The target is a DUF2914 domain-containing protein from Nautiliaceae, possibly just one domain of it.

Target sequence: MKKILLLCFTLITLFGYDVKEFVTCKDVQNLTPVEITDKFTTADKKVYAFAYFTNIEENSLIDFIWEKEVNGIWKLYADIQLPIFAGVRWRTYSNITIRPFFTGKWRVSIVEGNDTIDTKEFYITEANETK

Starting minibinder: SAEEEKEKIVKIMKEFVRKFIKEREKDPDLKVGISSEPTEKNAETQREAFAEIKKFVEEKGLSDTIKLEFE

Backbone model:
Amino acid sequence: MKKILLLCFTLITLFGYDVKEFVTCKDVQNLTPVEITDKFTTADKKVYAFAYFTNIEENSLIDFIWEKEVNGIWKLYADIQLPIFAGVRWRTYSNITIRPFFTGKWRVSIVEGNDTIDTKEFYITEANETK
Amino acid sequence: SAEEEKEKIVKIMKEFVRKFIKEREKDPDLKVGISSEPTEKNAETQREAFAEIKKFVEEKGLSDTIKLEFE
């Protein structure tokens, strides 16, 4: 009787964890994203990025890489390194502070080493006071 | 050992705090938060490490800026 070895392709992540949630938002309260959006104005104070990891197999370091698109080229603005320790769940967040000349197209990525794990694009527009 | 793993975690977390303080020199409004739910196997080790790191963060006056929670 031949045994058929059924290789169940469980989704093997390349990085030893699953990214359950990765969002941009206007605030984070009690480790929960508040006002999830990809649209901000210069009147907002911060853009938060929130990441929720599950099934973390071993300790690692990731980066939130914040970039602005300038003339079709992504320019590095900030690199915020964050630890992730082995466990069931890991929630983390950080931010950039919005300044008046920050209007345009942005992205924030989760990066481990040279590998981009996830990316979220967002936009900052000028807040119109009165015209 | 559990003690050696705790010491590794504390070392990594202290270096993270130092790097974050350096980034705050560029953006004083920068914040960071972390919440961990460990496994049953490593929970005690992580709990002890997080308690040390909370104290380290508090000593630096950064409790409102670096939020650390343990599930």

All structures and binding effects here are computed; none is measured.

Compare a variant carrying E23R, L30A and E37L with the starting binder: which binds more tightly? The variant, by prediction, so it becomes the incumbent, the design to beat. In the first helix, Arg23 still rests against the target's Ile80 and adds a hydrogen bond to the Asn95 backbone, while Ala30 gives up a loop contact with Ile80. In the first strand, Leu37 keeps its backbone pairing with the target's Val88 and Arg89. Its salt bridge to Arg89 goes, but the binder's Glu71 supplies one.

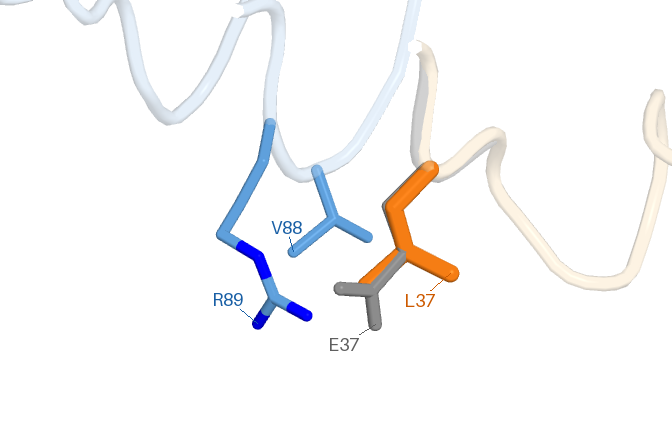
E37L beside the target's Val88 and Arg89, with the old side chain gray, the new one orange and target residues blue. Dashes in these pictures mark polar contacts in a single prediction; some don't hold up in repeat predictions, and the text doesn't count them.

Rank K26Y, K31N and Q46K together against the incumbent: which binds more strongly? The incumbent, by a wide predicted margin. Tyr26 loses a backbone hydrogen bond to the target's Arg99, but Asn31 in the strand gains bonds to Tyr48 and Ser94, and the binder's Lys46 still bonds to Ala86. These contacts do not explain so large a drop.

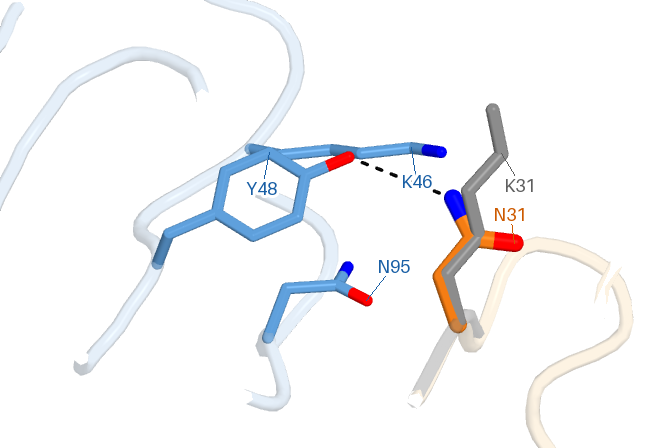
K31N with the target's Lys46, Tyr48 and Asn95.

Suppose F16M, D29G and K67E are present: is this a poorer binder? No, it is predicted to be better, and becomes the incumbent. Met16 in the first helix keeps phenylalanine's hydrophobic contact with the target's Leu82 and Pro83. Gly29 adds a backbone bond to Asn95, perhaps through greater loop flexibility. In the second strand, Glu67 meets the target's Leu31 and hydrogen-bonds to Tyr93, which lysine only grazed. The changes share the credit.

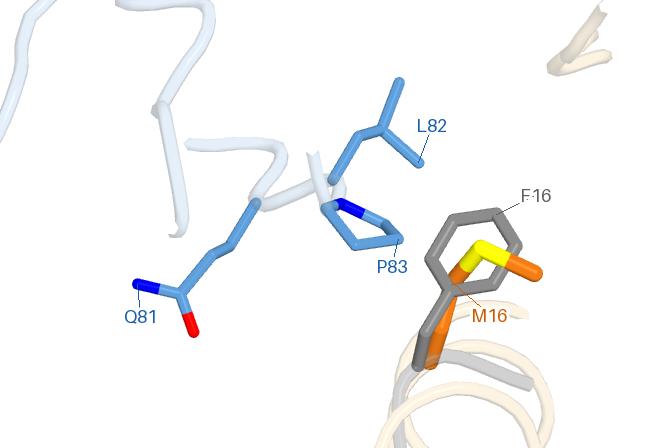
F16M with the target's Gln81, Leu82 and Pro83.

Do K19Y, A30F and Q46K raise affinity? No, predicted affinity falls. Tyr19 trades the helix's hydrogen bond to the target's Gln81 side chain for bonds to nearby backbone, while the binder's Lys46 keeps its Ala86 bond. Tyr19 and Phe30 both lean on the target's Ile80, and the binder's Arg23 leaves it, suggesting crowding.

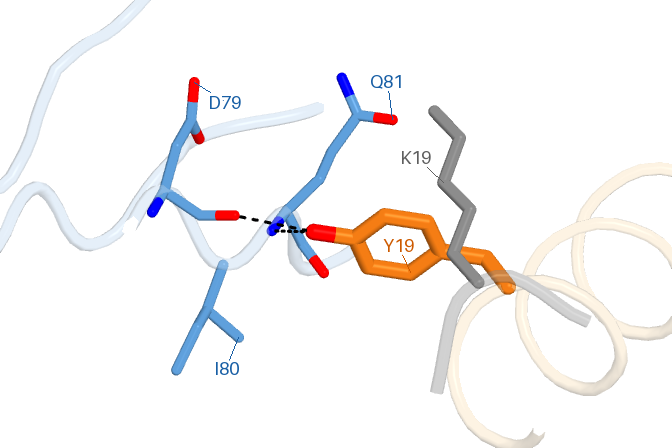
K19Y with the target's Asp79, Ile80 and Gln81.

Is a variant with V32F, N42Q and E69D stronger than the incumbent? No, it is modelled as weaker. The bulkier Phe32 in the first strand keeps the target's Leu82 but loses Ser94. Gln42 drops a loop hydrogen bond to the Ala86 backbone. Asp69, perhaps too short, loses the salt bridge to the target's Arg91, as does the binder's Glu71.

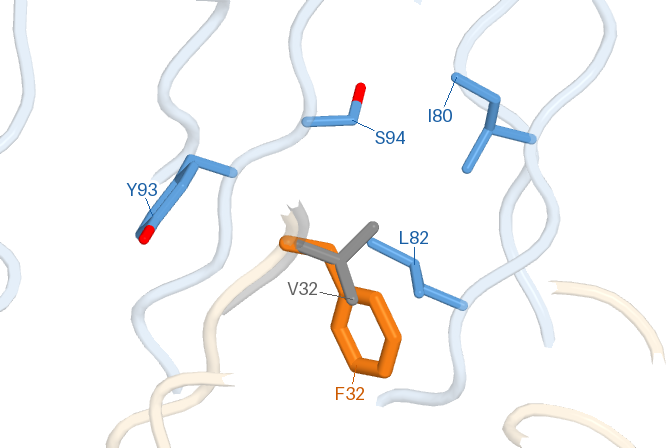
V32F with the target's Ile80, Leu82, Tyr93 and Ser94.

Which binds more tightly, the incumbent or a variant with G33P, S36D and N42E? The incumbent is heavily favored, and the variant has no reliable predicted placement. The binder's Gly33 pairs with the backbone of the target's Tyr93, and proline, lacking an amide hydrogen, could break that pairing. Asp36 also puts charge where serine touches the target's Trp90, and Glu42 replaces an asparagine bonded to Ala86.

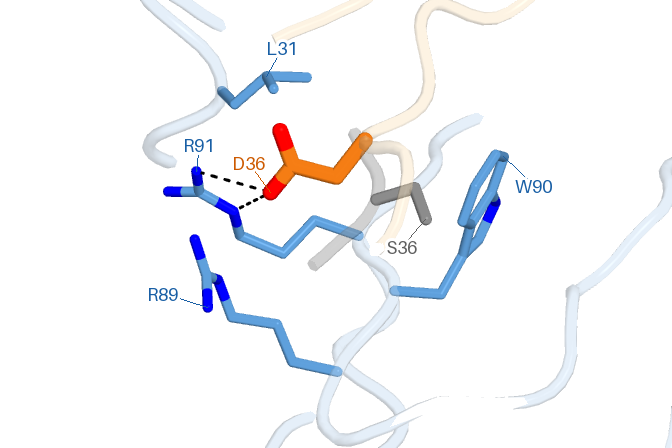
S36D with the target's Leu31, Arg89, Trp90 and Arg91.

Where does a variant with E5V, D27R and L37F rank against the incumbent? Far below it in predicted binding. Val5 cannot make the helix's hydrogen bond to the target's Asn59. Arg27 abandons the loop's bonds to Thr97 for Tyr77, and Phe37 loses both side-chain contact and backbone pairing with Val88.

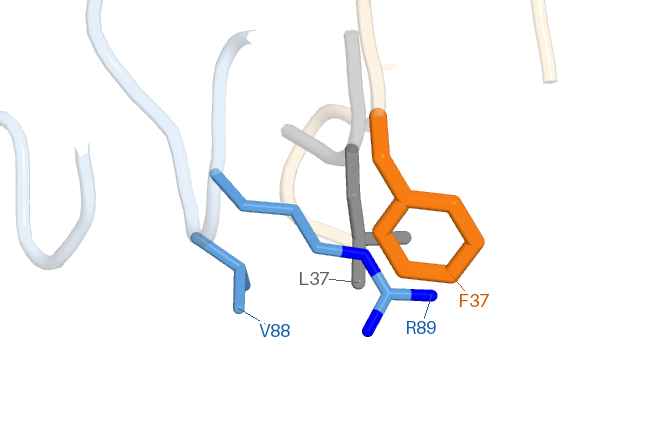
L37F with the target's Val88 and Arg89.

Would K31M, F50Y and E67D make a poorer binder? No, it is predicted to be about as good, and the incumbent stays. Met31 pairs with the backbone of the target's Asn95, and Asp67 retains the hydrogen bond to Tyr93. In the second helix, Tyr50 shifts from the target's Trp90 to Phe85, exchanging aromatic partners.

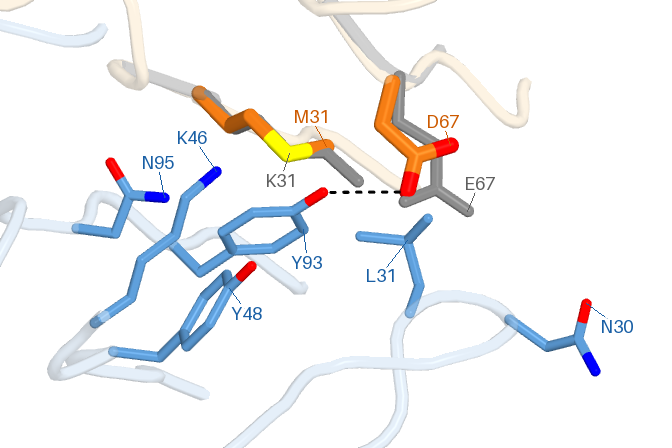
K31M and E67D with the target's Asn30, Leu31, Lys46, Tyr48, Tyr93 and Asn95.

Is there affinity to gain from I9V, M13I and N42Y? No, computed affinity declines. Val9 and Ile13 in the first helix still touch the target's Phe85, though these β-branched residues may fit less snugly. Tyr42 lies against Ala86 without asparagine's hydrogen bond, and the binder's Ile34 loses Pro83.

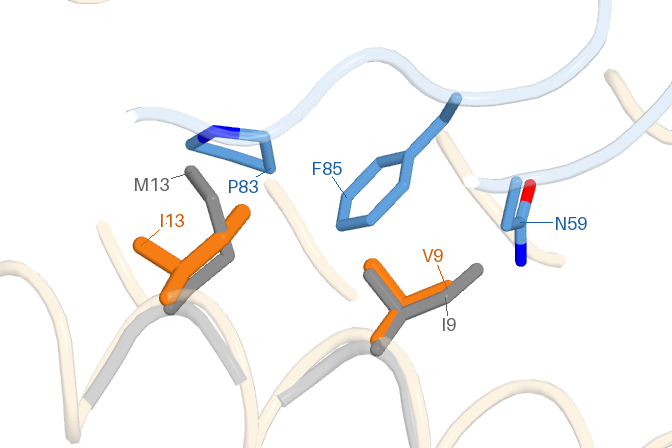
I9V and M13I with the target's Asn59, Pro83 and Phe85.

Does a variant with I34Q, L37D and Q46R bind more strongly than the incumbent? No, the prediction is weaker. In the first strand, Gln34 forms hydrogen bonds to the target's Pro83, Trp90 and Thr92, which may not repay burying a polar group in isoleucine's place. Asp37 bridges to Arg89, but the binder's Glu71 stops doing so. Arg46 adds contact with the target's Phe85, while the binder's Asn42 loses Ala86.

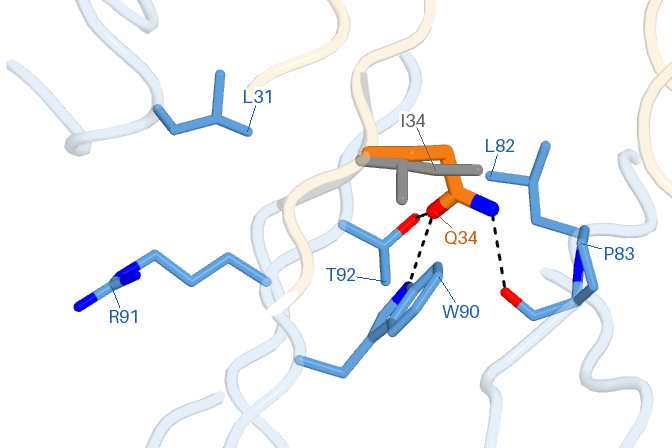
I34Q with the target's Leu31, Leu82, Pro83, Trp90, Arg91 and Thr92.

Compare K19S, I34E and S35I with the incumbent: which binds more tightly? The incumbent, by far in the model, which cannot place the variant with confidence. Glu34 would bring charge against the target's Pro83 and Trp90. Ile35 lacks serine's hydroxyl for bonding to Arg91, and Ser19 may be too short to reach Gln81.

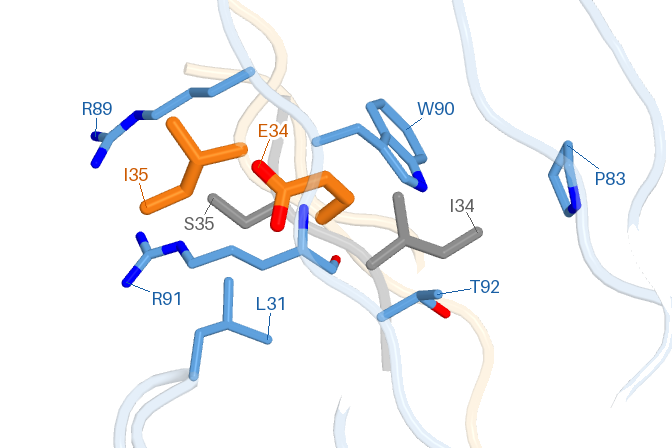
I34E and S35I with the target's Leu31, Pro83, Arg89, Trp90, Arg91 and Thr92.

How do K31I, L37F and N42L rank against the incumbent? Predicted binding is much weaker. Ile31 keeps the target's Tyr93 and Asn95, but Leu42 loses the Ala86 bond. Phe37 again leaves Val88, now touching Tyr52 and Arg91, and the binder's Glu71 loses its salt bridges. A ring may be too bulky at this end of the strand.

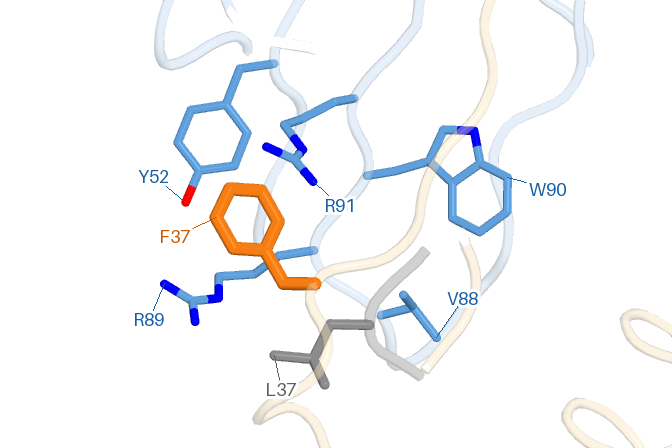
L37F with the target's Tyr52, Val88, Arg89, Trp90 and Arg91.

Suppose the binder carries G29Y, I34W and E67F: is it poorer? Yes, in the prediction. Tyr29 loses the loop's backbone bond to the target's Asn95, and Phe67 cannot hydrogen-bond to Tyr93. Trp34 keeps Pro83 and Trp90, but its size may disturb the binder's Ile12 and Val32, which lose the target's Pro83 and Leu82 respectively.

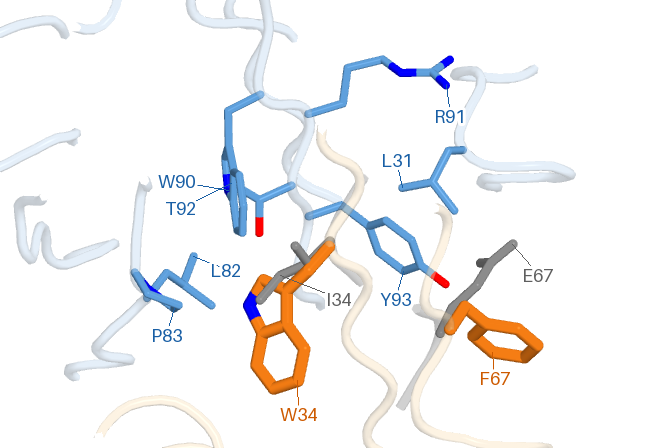
I34W and E67F with the target's Leu31, Leu82, Pro83, Trp90, Arg91, Thr92 and Tyr93.

Do I34D, F50Y and E71D improve affinity? No, predicted affinity drops sharply, and no dependable complex emerges. Tyr50 appeared in an earlier tie, so suspicion falls more on Asp34, another charge facing the target's Pro83 and Trp90. Shortening the binder's terminal Glu71 may also cost its salt bridges to Arg89 and Arg91.

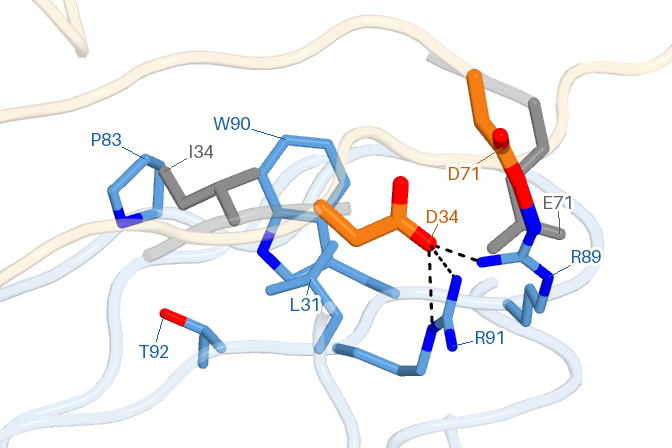
I34D and E71D with the target's Leu31, Pro83, Arg89, Trp90, Arg91 and Thr92.

Is a variant with R23Q, I34F and E67A the stronger binder? No, it is predicted to be equivalent, and the incumbent stays. Phe34 extends isoleucine's contacts to the target's Leu82 and Thr92. That broader hydrophobic fit may offset the hydrogen bonds that Gln23 and Ala67 lose to the target's Asn95 and Tyr93.

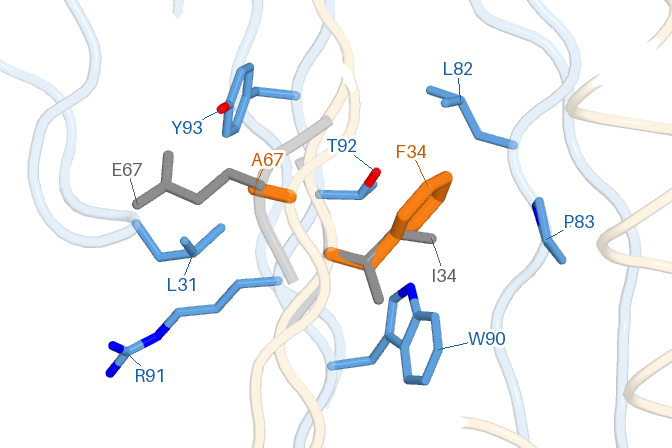
I34F and E67A with the target's Leu31, Leu82, Pro83, Trp90, Arg91, Thr92 and Tyr93.

Which holds the target more tightly, a variant with K19H, N42Y and E71Q or the incumbent? The incumbent, as modelled. Each change removes a polar link to the target: His19 only brushes Gln81, Tyr42 again lacks the Ala86 bond, and neutral Gln71 cannot form salt bridges with Arg89 and Arg91.

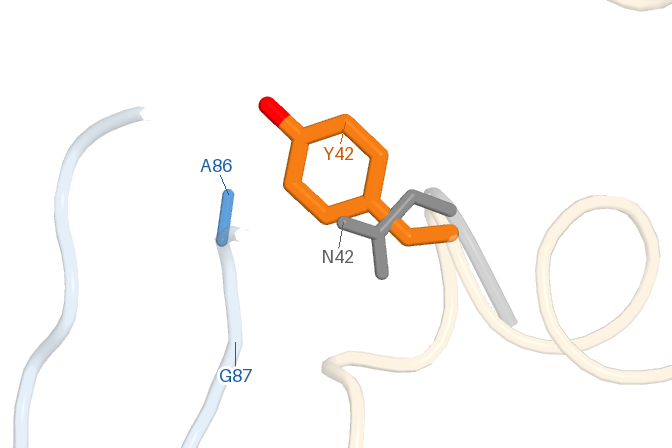
N42Y with the target's Ala86 and Gly87.

Rank I12V, D27Y and S35D against the incumbent: which binds more strongly? The incumbent, by a large computed margin. Val12 keeps the helix's contacts with the target's Pro83 and Phe85, and Asp35 gains salt bridges to Arg89 and Arg91. Tyr27, however, leaves Thr97 for Tyr77 and Ala78, and the binder's Gly29 loses Asn95. As with D27R, the loop may be displaced.

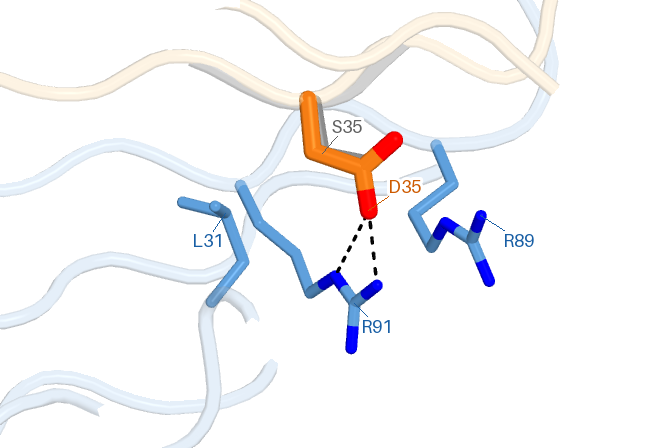
S35D with the target's Leu31, Arg89 and Arg91.

Would M16L, R23Y and D27G give a poorer binder? Yes, a much poorer one by prediction. Leu16 trades the target's Leu82 for Leu61 and Gln81, and Tyr23 bonds to the backbone of Asp79 instead of Asn95. Gly27 gives up Thr97, and the binder's Gly29 loses the target's Lys46 and Asn95, again suggesting that aspartate anchors this loop.

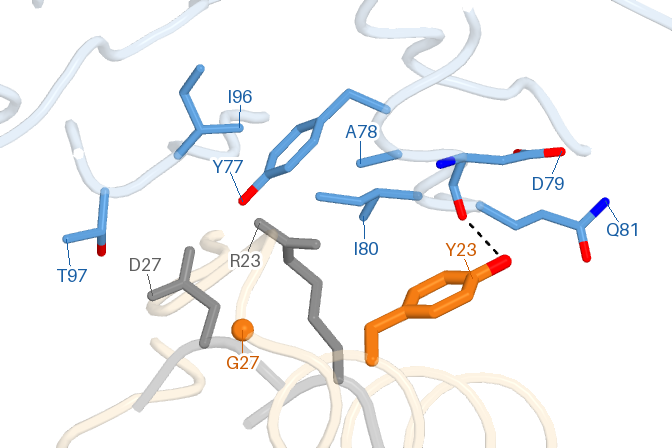
R23Y and D27G with the target's Tyr77, Ala78, Asp79, Ile80, Gln81, Ile96 and Thr97.

The best design overall carries E23R, L30A, E37L, F16M, D29G and K67E. It has a confidently modelled interface and is predicted to bind far better than the start.

Final sequence: SAEEEKEKIVKIMKEMVRKFIKRREKDPGAKVGISSLPTEKNAETQREAFAEIKKFVEEKGLSDTIELEFE

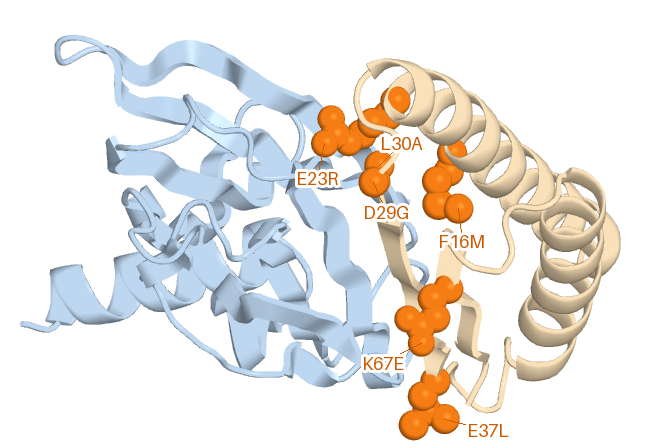
The final complex, with the target pale blue, the binder pale orange and side chains that differ from the start as orange spheres.

Because every trial combines changes, lessons about single positions are inferences. The predictions favor a binder strand that pairs with the target's backbone from Val88 to Asn95, with glycine at 33, serine at 35 and leucine at 37. Binder position 34 suits isoleucine or phenylalanine against the target's Pro83 and Trp90. Hydrophobic side chains at 9, 12, 13 and 16 cover the target's Leu82, Pro83 and Phe85, and an aromatic at 50 lies alongside.

Around this core, the predictions favor specific polar pairs, binder first: Lys19 with Gln81, Asp27 with Thr97, Asn42 and Gln46 with the Ala86 backbone, and Glu69 and Glu71 with Arg91, Glu71 also reaching Arg89. Binder positions 23, 31 and 67 allow some variation. The predictions disfavor proline at 33, polar residues or tryptophan at 34, phenylalanine at 37, positive charge at 46, and every replacement tried for Asp27 or Asn42.